Researcher: The target is a bacterial YdhG-like domain-containing protein: MNQDLQEYINTYGADIQNLFTELRKLIFQSVSTEIDKELWAKLPSFYVGKNFIRIIPFKDHINIEASAIMEHKKELDNFKLTPRGMLQLYAHQAIPYNVLQTILKKTLAG

The starting antibody Fv, numbered sequentially along each chain, is: VH: QVQLKESGPGLVAPSQSLSITCTVSGFSLTSYAVNWIRQPPGKGLEWLGMIHSDGSTDYNSALKSRLSITKDNSKSQVFLKMNSLQTDDTARYYCARSLGPGPLKYIFEYWGQGTLVTVSA VL: DIQMTQTTSSLSASLGDRVTISCRASHDINNELNWYQQKPDGTLKLLIYYADVLNSGVPSRFSGSGSGTDYSLTISNLEQEDVATYFCQQGDVDPLTFGGGTKLEIK

A model of the two together, with the target as the first chain:
Amino acid sequence: MNQDLQEYINTYGADIQNLFTELRKLIFQSVSTEIDKELWAKLPSFYVGKNFIRIIPFKDHINIEASAIMEHKKELDNFKLTPRGMLQLYAHQAIPYNVLQTILKKTLAG
Amino acid sequence: QVQLKESGPGLVAPSQSLSITCTVSGFSLTSYAVNWIRQPPGKGLEWLGMIHSDGSTDYNSALKSRLSITKDNSKSQVFLKMNSLQTDDTARYYCARSLGPGPLKYIFEYWGQGTLVTVSA
Amino acid sequence: DIQMTQTTSSLSASLGDRVTISCRASHDINNELNWYQQKPDGTLKLLIYYADVLNSGVPSRFSGSGSGTDYSLTISNLEQEDVATYFCQQGDVDPLTFGGGTKLEIK
Repeated sequence: MNQDLQEYINTYGADIQNLFTELRKLIFQSVSTEIDKELWAKLPSFYVGKNFIRIIPFKDHINIEASAIMEHKKELDNFKLTPRGMLQLYAHQAIPYNVLQTILKKTLAG
Repeated sequence: QVQLKESGPGLVAPSQSLSITCTVSGFSLTSYAVNWIRQPPGKGLEWLGMIHSDGSTDYNSALKSRLSITKDNSKSQVFLKMNSLQTDDTARYYCARSLGPGPLKYIFEYWGQGTLVTVSA
Repeated sequence: DIQMTQTTSSLSASLGDRVTISCRASHDINNELNWYQQKPDGTLKLLIYYADVLNSGVPSRFSGSGSGTDYSLTISNLEQEDVATYFCQQGDVDPLTFGGGTKLEIK
């Protein structure tokens, strides 16, 4: 993990750090190719070429930016989506691993 | 070094059209969105619209019927046109580059100095 | 449209003070809240994005906080260069909208 990214995430509570760690694992598991970089504008941002996933932590939740989220909106009925199409995951919610992995693979494949 | 600079007409008569050019350097218009924002004298900021890296546009719905934003990627220029000017369109007009792709497009990282446009008979 | 309200239009403080500037959105903006500084000559600068992320090159005495509809900018240890007008802006929905600004003066 990039050291600047680790320092940034360490400023958040343990529940958000744990959620971020699980999401990062899932992102790396969702590609067969190398992640080019993990940061943009101080934010966790995982790139394969021009395709990217952005993870934006807050005090009690994480927003996920991925281009394929809106295509799977119906499968995410139990979660809040922002008007900009970001998925909100609260620290106490179960991660929707199956649909999220599909979204991540599709987003990073282009 | 990222820079943006607005160039406009200064004085325009009512009912005429405004044309302002934003000349950019230090980045490619194919990689970043550019926004237009105005500020009437002594007042706050109003977002006018955005041209995306791919050339698509979004406009403030209150002004959409009068606005056109275009660009020339090879000349590093973004153009604002506003029709049917009235005196309350008097403002300093700014262009601004986005912070990055996706929802970072709505965050204005670098601003031009602004150009004053006065609409007066 | 989302209305952004900065109820304090003008604020006066002393060098070294800590001040807090408030910004309220009419609807939840999902932490899509940015802060800008406008110097007296009209130049604008991004300070903070996503409510609390400090932009590169901005002094650490600036900080942001908030969520939902209520946000704030805090400036600790005020310096003369902080004389400016501060605007909040939401990025959650079009049209992008700004607060009315808070003018900070040092007495």

Modeller: The structures and binding effects here, however plausible, are all computed rather than measured.

Researcher: The first trial swaps light asparagine 30 to glutamine, tyrosine 49 to leucine and leucine 54 to asparagine. The originals hydrogen-bond to target Lys80, Ala41 and Lys42, respectively. Tell me whether this affects binding.

Modeller: It seems to: predicted binding weakens sharply. All three bonds disappear, as does light Asp28's salt bridge to target Lys80. The combined loss probably explains the drop.

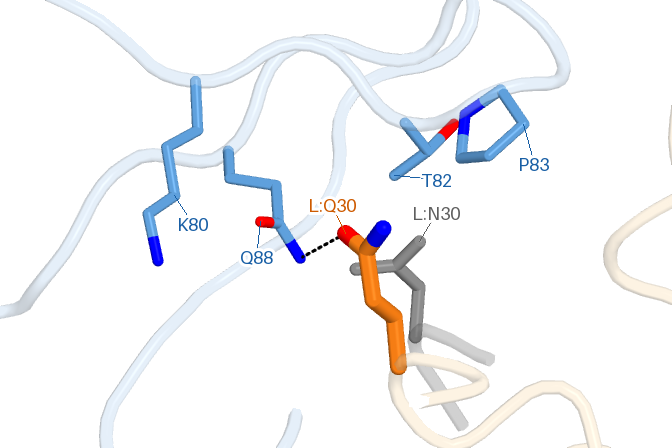
Light asparagine 30 (gray) to glutamine (orange), near target Lys80 and Thr82 (blue). Only one of the repeated predictions is pictured each time, with dashes for its possible hydrogen bonds; the text counts only contacts that most of the models share.

Researcher: Heavy Pro101 rests against target Trp40 and Phe52, and light Asn30 bonds to target Lys80. Rate heavy proline 101 to methionine with light asparagine 30 to leucine.

Modeller: Very harmful, most likely. No reliable binding arrangement emerges, so contacts cannot explain it. Losing proline's rigidity or asparagine's polar tip might contribute.

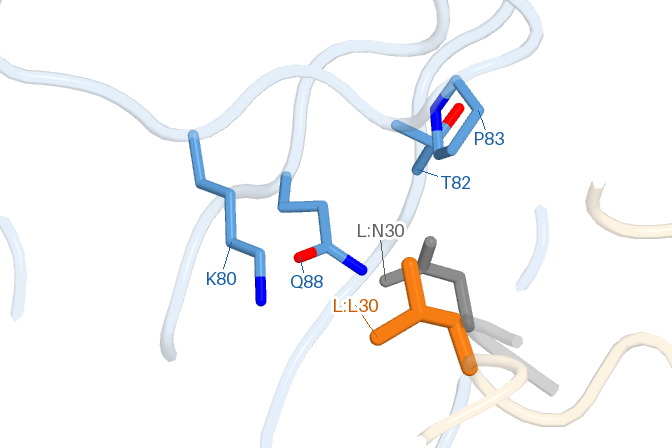
Light asparagine 30 to leucine, near target Lys80 and Thr82.

Researcher: What happens with heavy tyrosine 106 to serine and light valine 93 to threonine? The tyrosine lies against target Arg84 and bonds to it, while the valine contacts target Pro83.

Modeller: Predicted binding deteriorates. Serine keeps a hydrogen bond but loses the packing, and threonine only grazes target Pro83 and Arg84. A looser fit around this loop may be responsible.

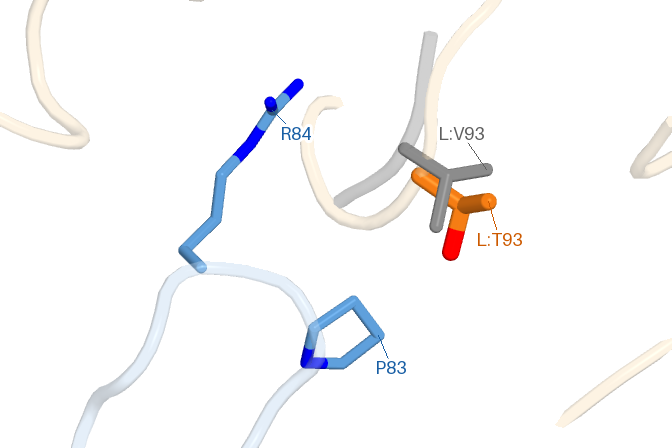
Light valine 93 to threonine, beside target Pro83 and Arg84.

Researcher: Light Leu54 and Asp92 bond through their backbones to target Lys42 and Arg84. Would light leucine 54 to glutamate and aspartate 92 to tryptophan make a stronger or weaker binder?

Modeller: Weaker, by prediction. Both bonds survive and tryptophan reaches target Thr82, but light Asp28 and Asn30 release target Lys80. The bulky ring may displace their loop.

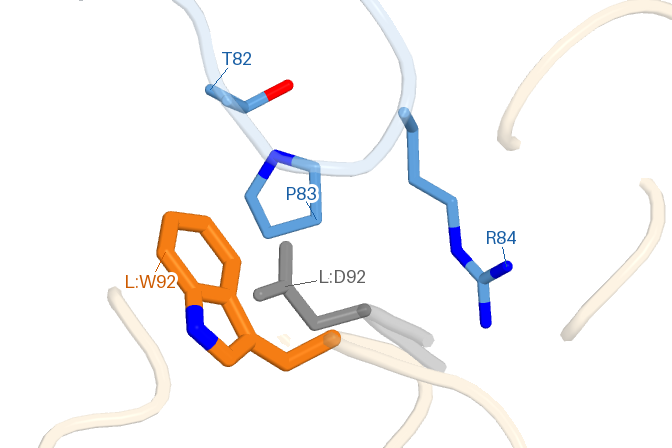
Light aspartate 92 to tryptophan, beside target Thr82, Pro83 and Arg84.

Researcher: Take heavy glycine 102 to glutamate, heavy leucine 104 to tyrosine and light aspartate 92 to tyrosine. On the target, the glycine grazes Phe52 and Glu65, the leucine meets Trp40 and Arg54, and the aspartate contacts Pro83 and Arg84. Does binding change?

Modeller: It seems to: modelled binding weakens greatly. Both new heavy residues bond to target Arg54, but heavy Tyr32 and Leu99 lose their hold on the target's Trp40 and Ala41 patch. The added bonds apparently cannot compensate.

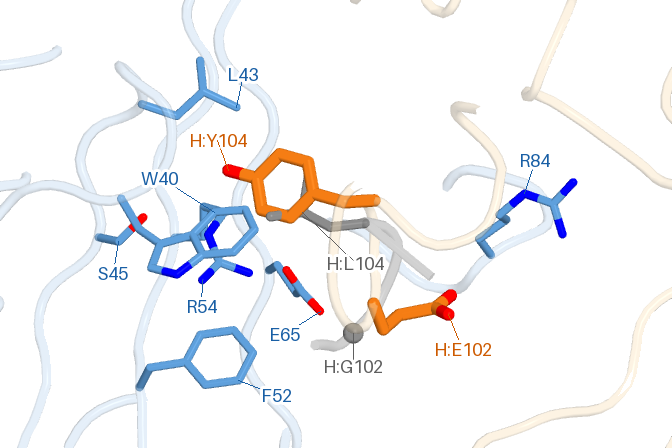
Heavy leucine 104 to tyrosine and glycine 102 to glutamate, near target Trp40, Leu43 and Arg54.

Researcher: Rate light aspartate 28 to valine with light leucine 96 to arginine. The aspartate pairs with target Lys80, and the leucine brushes target Arg84.

Modeller: Most likely very harmful, with no dependable placement predicted. Valine cannot form a salt bridge, and the new arginine might repel target Arg84.

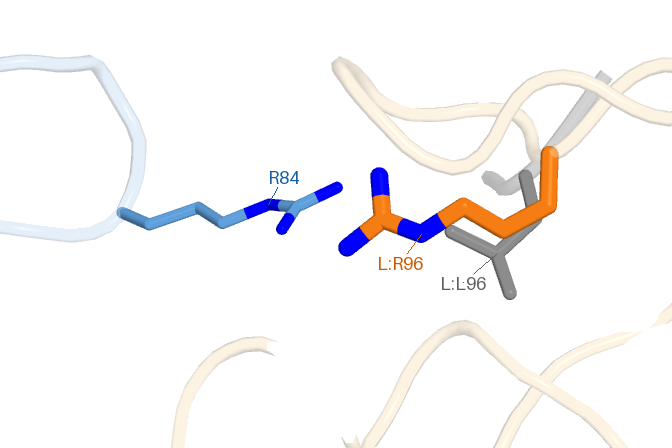
Light leucine 96 to arginine, near target Arg84.

Researcher: What happens with heavy tyrosine 106 to methionine, light aspartate 28 to valine and light aspartate 94 to asparagine? The tyrosine bonds to target Arg84, and the aspartates pair with target Lys80 and Arg84.

Modeller: Binding is expected to deteriorate severely, and the arrangement is uncertain. Removing two negative charges plausibly spoils the match to this positive patch.

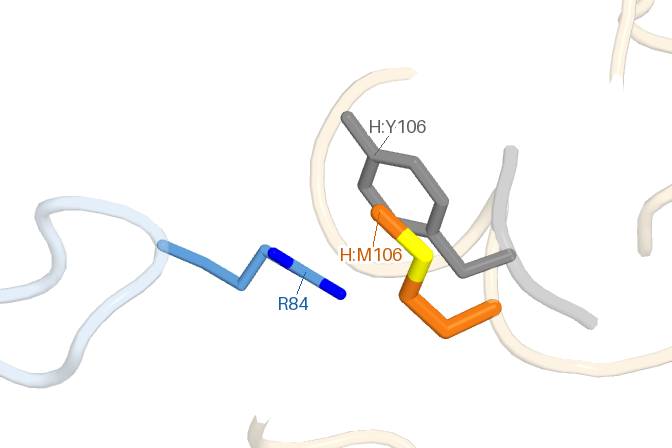
Heavy tyrosine 106 to methionine, near target Arg84.

Researcher: Light Asn31 touches target Phe58, and light Gly91's backbone bonds to target Arg84. With light asparagine 31 to glutamate and glycine 91 to serine, is the binder stronger or weaker?

Modeller: Stronger, as predicted, so this replaces the starting design as the reference for further swaps. Both contacts persist, and glutamate adds a hydrogen bond to target His61. Its longer reach may explain the gain, though serine's share cannot be separated.

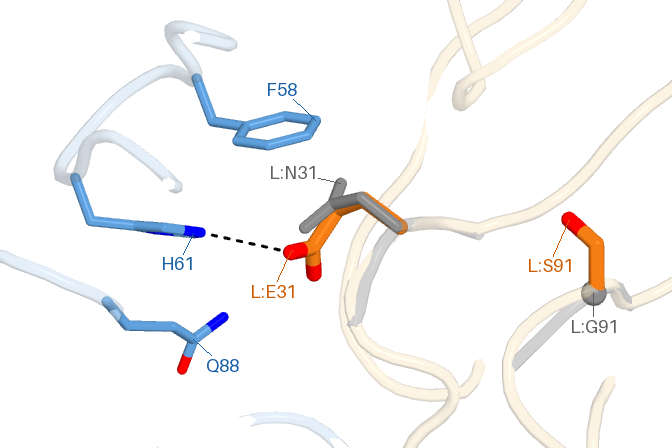
Light asparagine 31 to glutamate and glycine 91 to serine, with target Phe58, His61 and Gln88.

Researcher: Tell me whether heavy proline 103 to aspartate and light aspartate 92 to histidine affect binding. The proline nestles among target Glu65, Arg84 and Met86, while light Asp92 contacts target Pro83 and Arg84.

Modeller: They seem to: predicted binding improves, making this the reference. Heavy Asp103 gains a backbone bond to target Glu65, despite their like charges. Light Asn30 switches from target Lys80 to His61 and Gln88, and light Asp28 loses its salt bridge. Replacing proline provides a backbone NH, which may outweigh those costs.

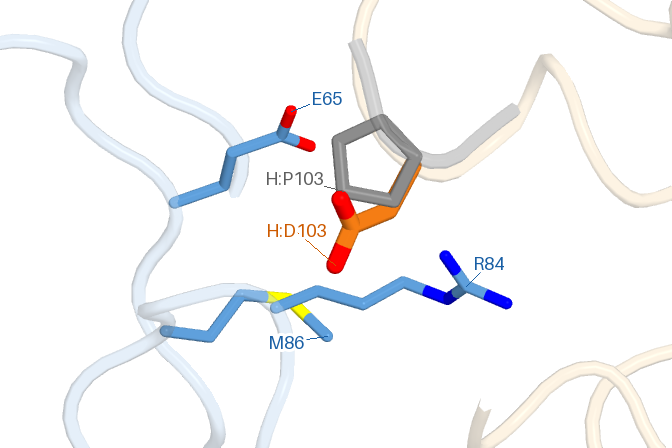
Heavy proline 103 to aspartate, among target Glu65, Arg84 and Met86.

Researcher: Rate heavy tyrosine 32 to aspartate, heavy leucine 104 to valine and light tyrosine 50 to phenylalanine. On the target, the first touches Trp40, the second Leu43 and Arg54, and the third Leu43, Ile56 and Phe58.

Modeller: Very harmful, most likely. Aspartate finds no lasting partner, valine scarcely reaches the surface, and phenylalanine loses target Phe58. Heavy Leu99's bond to target Trp40 also goes. Reduced hydrophobic coverage is a plausible cause.

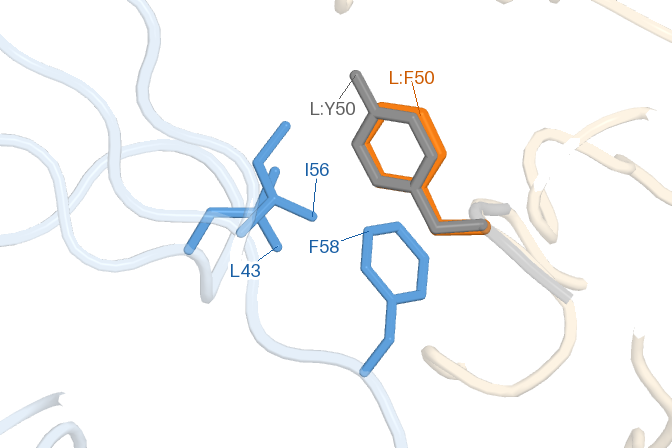
Light tyrosine 50 to phenylalanine, beside target Leu43, Ile56 and Phe58.

Researcher: What happens with heavy glycine 102 to leucine, heavy aspartate 103 to isoleucine and light tyrosine 49 to phenylalanine? The glycine skims target Phe52 and Glu65, the aspartate bonds to target Glu65, and the tyrosine bonds to target Ala41's backbone.

Modeller: Computed binding deteriorates sharply. Isoleucine keeps the backbone bond and leucine presses against target Phe52 and Glu65, but phenylalanine, lacking a hydroxyl, loses target Ala41. That loss or crowding at heavy 102 could be responsible.

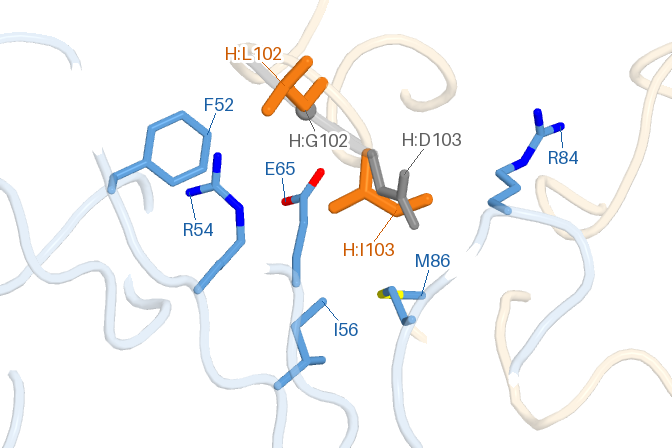
Heavy aspartate 103 to isoleucine and glycine 102 to leucine, near target Phe52, Glu65 and Met86.

Researcher: Would heavy leucine 99 to threonine, heavy glycine 102 to lysine and light aspartate 94 to glycine give a stronger or weaker binder? On the target, the originals respectively hold Trp40 and Ala41, graze Phe52 and Glu65, and pair with Arg84.

Modeller: Much weaker is the prediction, with no trustworthy structure to explain it. Each trial replacing heavy Gly102 fares badly, suggesting the loop needs glycine's flexibility, although other swaps always accompany it.

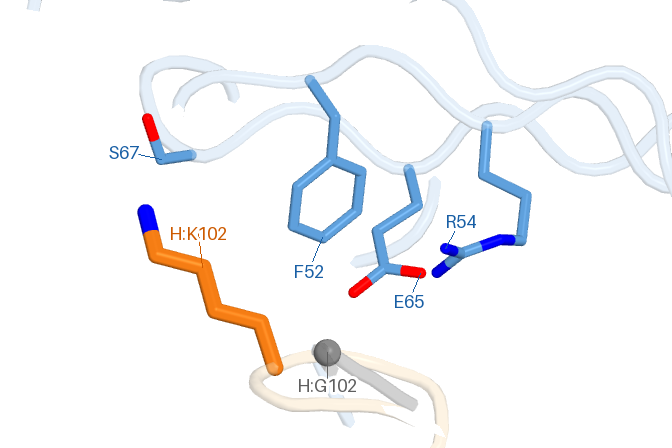
Heavy glycine 102 to lysine, overlaid on the reference's pose near target Phe52, Arg54 and Glu65.

Researcher: Tell me whether heavy tyrosine 106 to aspartate and light asparagine 30 to glutamine affect binding. The tyrosine holds target Arg84, and the asparagine now bonds to target His61 and Gln88.

Modeller: They don't appear to: predicted binding is about level, and the reference stays. Aspartate forms a salt bridge with target Arg84, perhaps offsetting the backbone bonds that light Ser91 and His92 lose there. Glutamine keeps target Gln88 and touches Thr82.

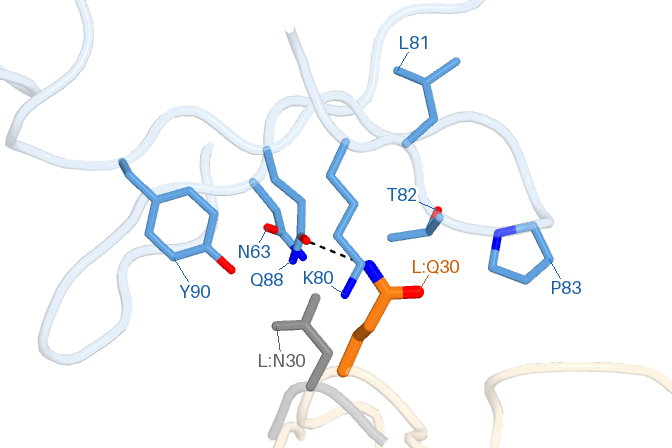
Light asparagine 30 to glutamine, near target Thr82 and Gln88.

Researcher: Rate heavy proline 101 to phenylalanine, light asparagine 30 to isoleucine and light histidine 92 to phenylalanine. On the target, the proline contacts Trp40, Phe52 and Arg54, the asparagine His61 and Gln88, and the histidine Pro83 and Arg84.

Modeller: Very harmful, most likely. Heavy Phe101 trades target Trp40 for Tyr47, and light Ile30 loses both hydrogen bonds. Light Phe92 preserves the earlier contacts, so the other swaps look likelier causes.

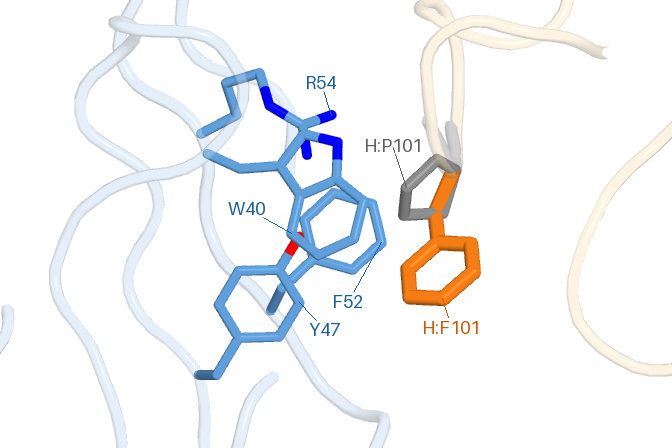
Heavy proline 101 to phenylalanine, among target Trp40, Tyr47, Phe52 and Arg54.

Researcher: Consider heavy aspartate 103 to leucine, light asparagine 55 to histidine and light histidine 92 to aspartate. On the target, the first sits against Glu65, Arg84 and Met86, the second brushes Lys42, and the third contacts Pro83 and Arg84. Stronger or weaker?

Modeller: Stronger, by prediction, and this becomes the reference. Heavy Leu103 keeps the packing and backbone bond without placing a negative charge beside target Glu65. The swapped light positions keep their contacts, light Asp28 and Asn30 regain target Lys80, and heavy Leu104 regains target Trp40. Less repulsion and these restored contacts probably both help.

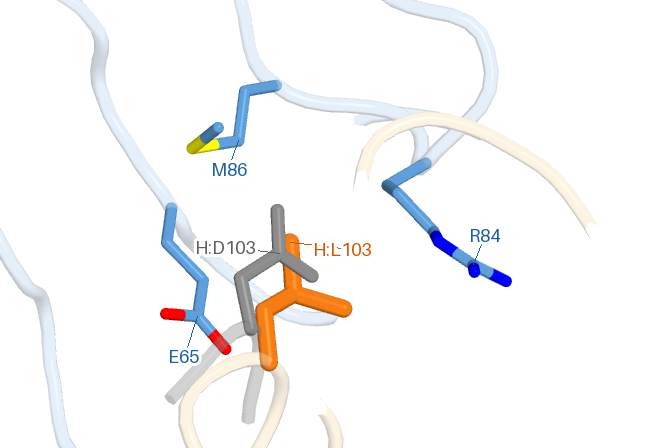
Heavy aspartate 103 to leucine, among target Glu65, Arg84 and Met86.

Researcher: Which design is best overall?

Modeller: That reference, whose sequence is: VH: QVQLKESGPGLVAPSQSLSITCTVSGFSLTSYAVNWIRQPPGKGLEWLGMIHSDGSTDYNSALKSRLSITKDNSKSQVFLKMNSLQTDDTARYYCARSLGPGLLKYIFEYWGQGTLVTVSA VL: DIQMTQTTSSLSASLGDRVTISCRASHDINEELNWYQQKPDGTLKLLIYYADVLHSGVPSRFSGSGSGTDYSLTISNLEQEDVATYFCQQSDVDPLTFGGGTKLEIK

It carries heavy proline 103 to leucine, plus light asparagine 31 to glutamate, asparagine 55 to histidine and glycine 91 to serine. Its interface is confidently modelled, and its predicted binding is far better than the starting design's.

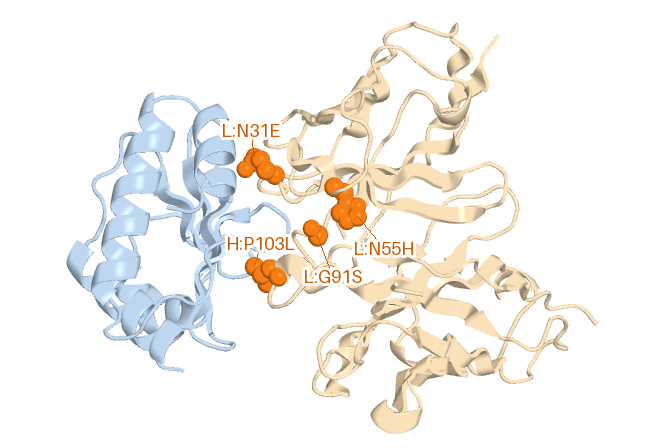
The final complex, with the target pale blue, the binder pale orange and side chains differing from the start as orange spheres.

Researcher: What does this target want from a binder?

Modeller: Since the swaps come in groups, individual preferences are inferences. The predictions favor aromatic and nonpolar side chains around target Trp40 and Leu43: heavy Tyr32, Leu99, Pro101 and Leu104, and light Tyr49 and Tyr50 with their hydroxyls intact. At heavy 103, they favor an uncharged residue such as leucine that can donate a backbone bond to target Glu65.

They also favor acidic and polar partners: light Asp28 and Asn30 for target Lys80, light Glu31 for target His61, and light Asp94 with heavy Tyr106 for target Arg84. They argue against uncovering target Trp40, replacing heavy Pro101 or Gly102, making light 30 nonpolar, putting large aromatics at light 92, or stripping several acidic partners at once.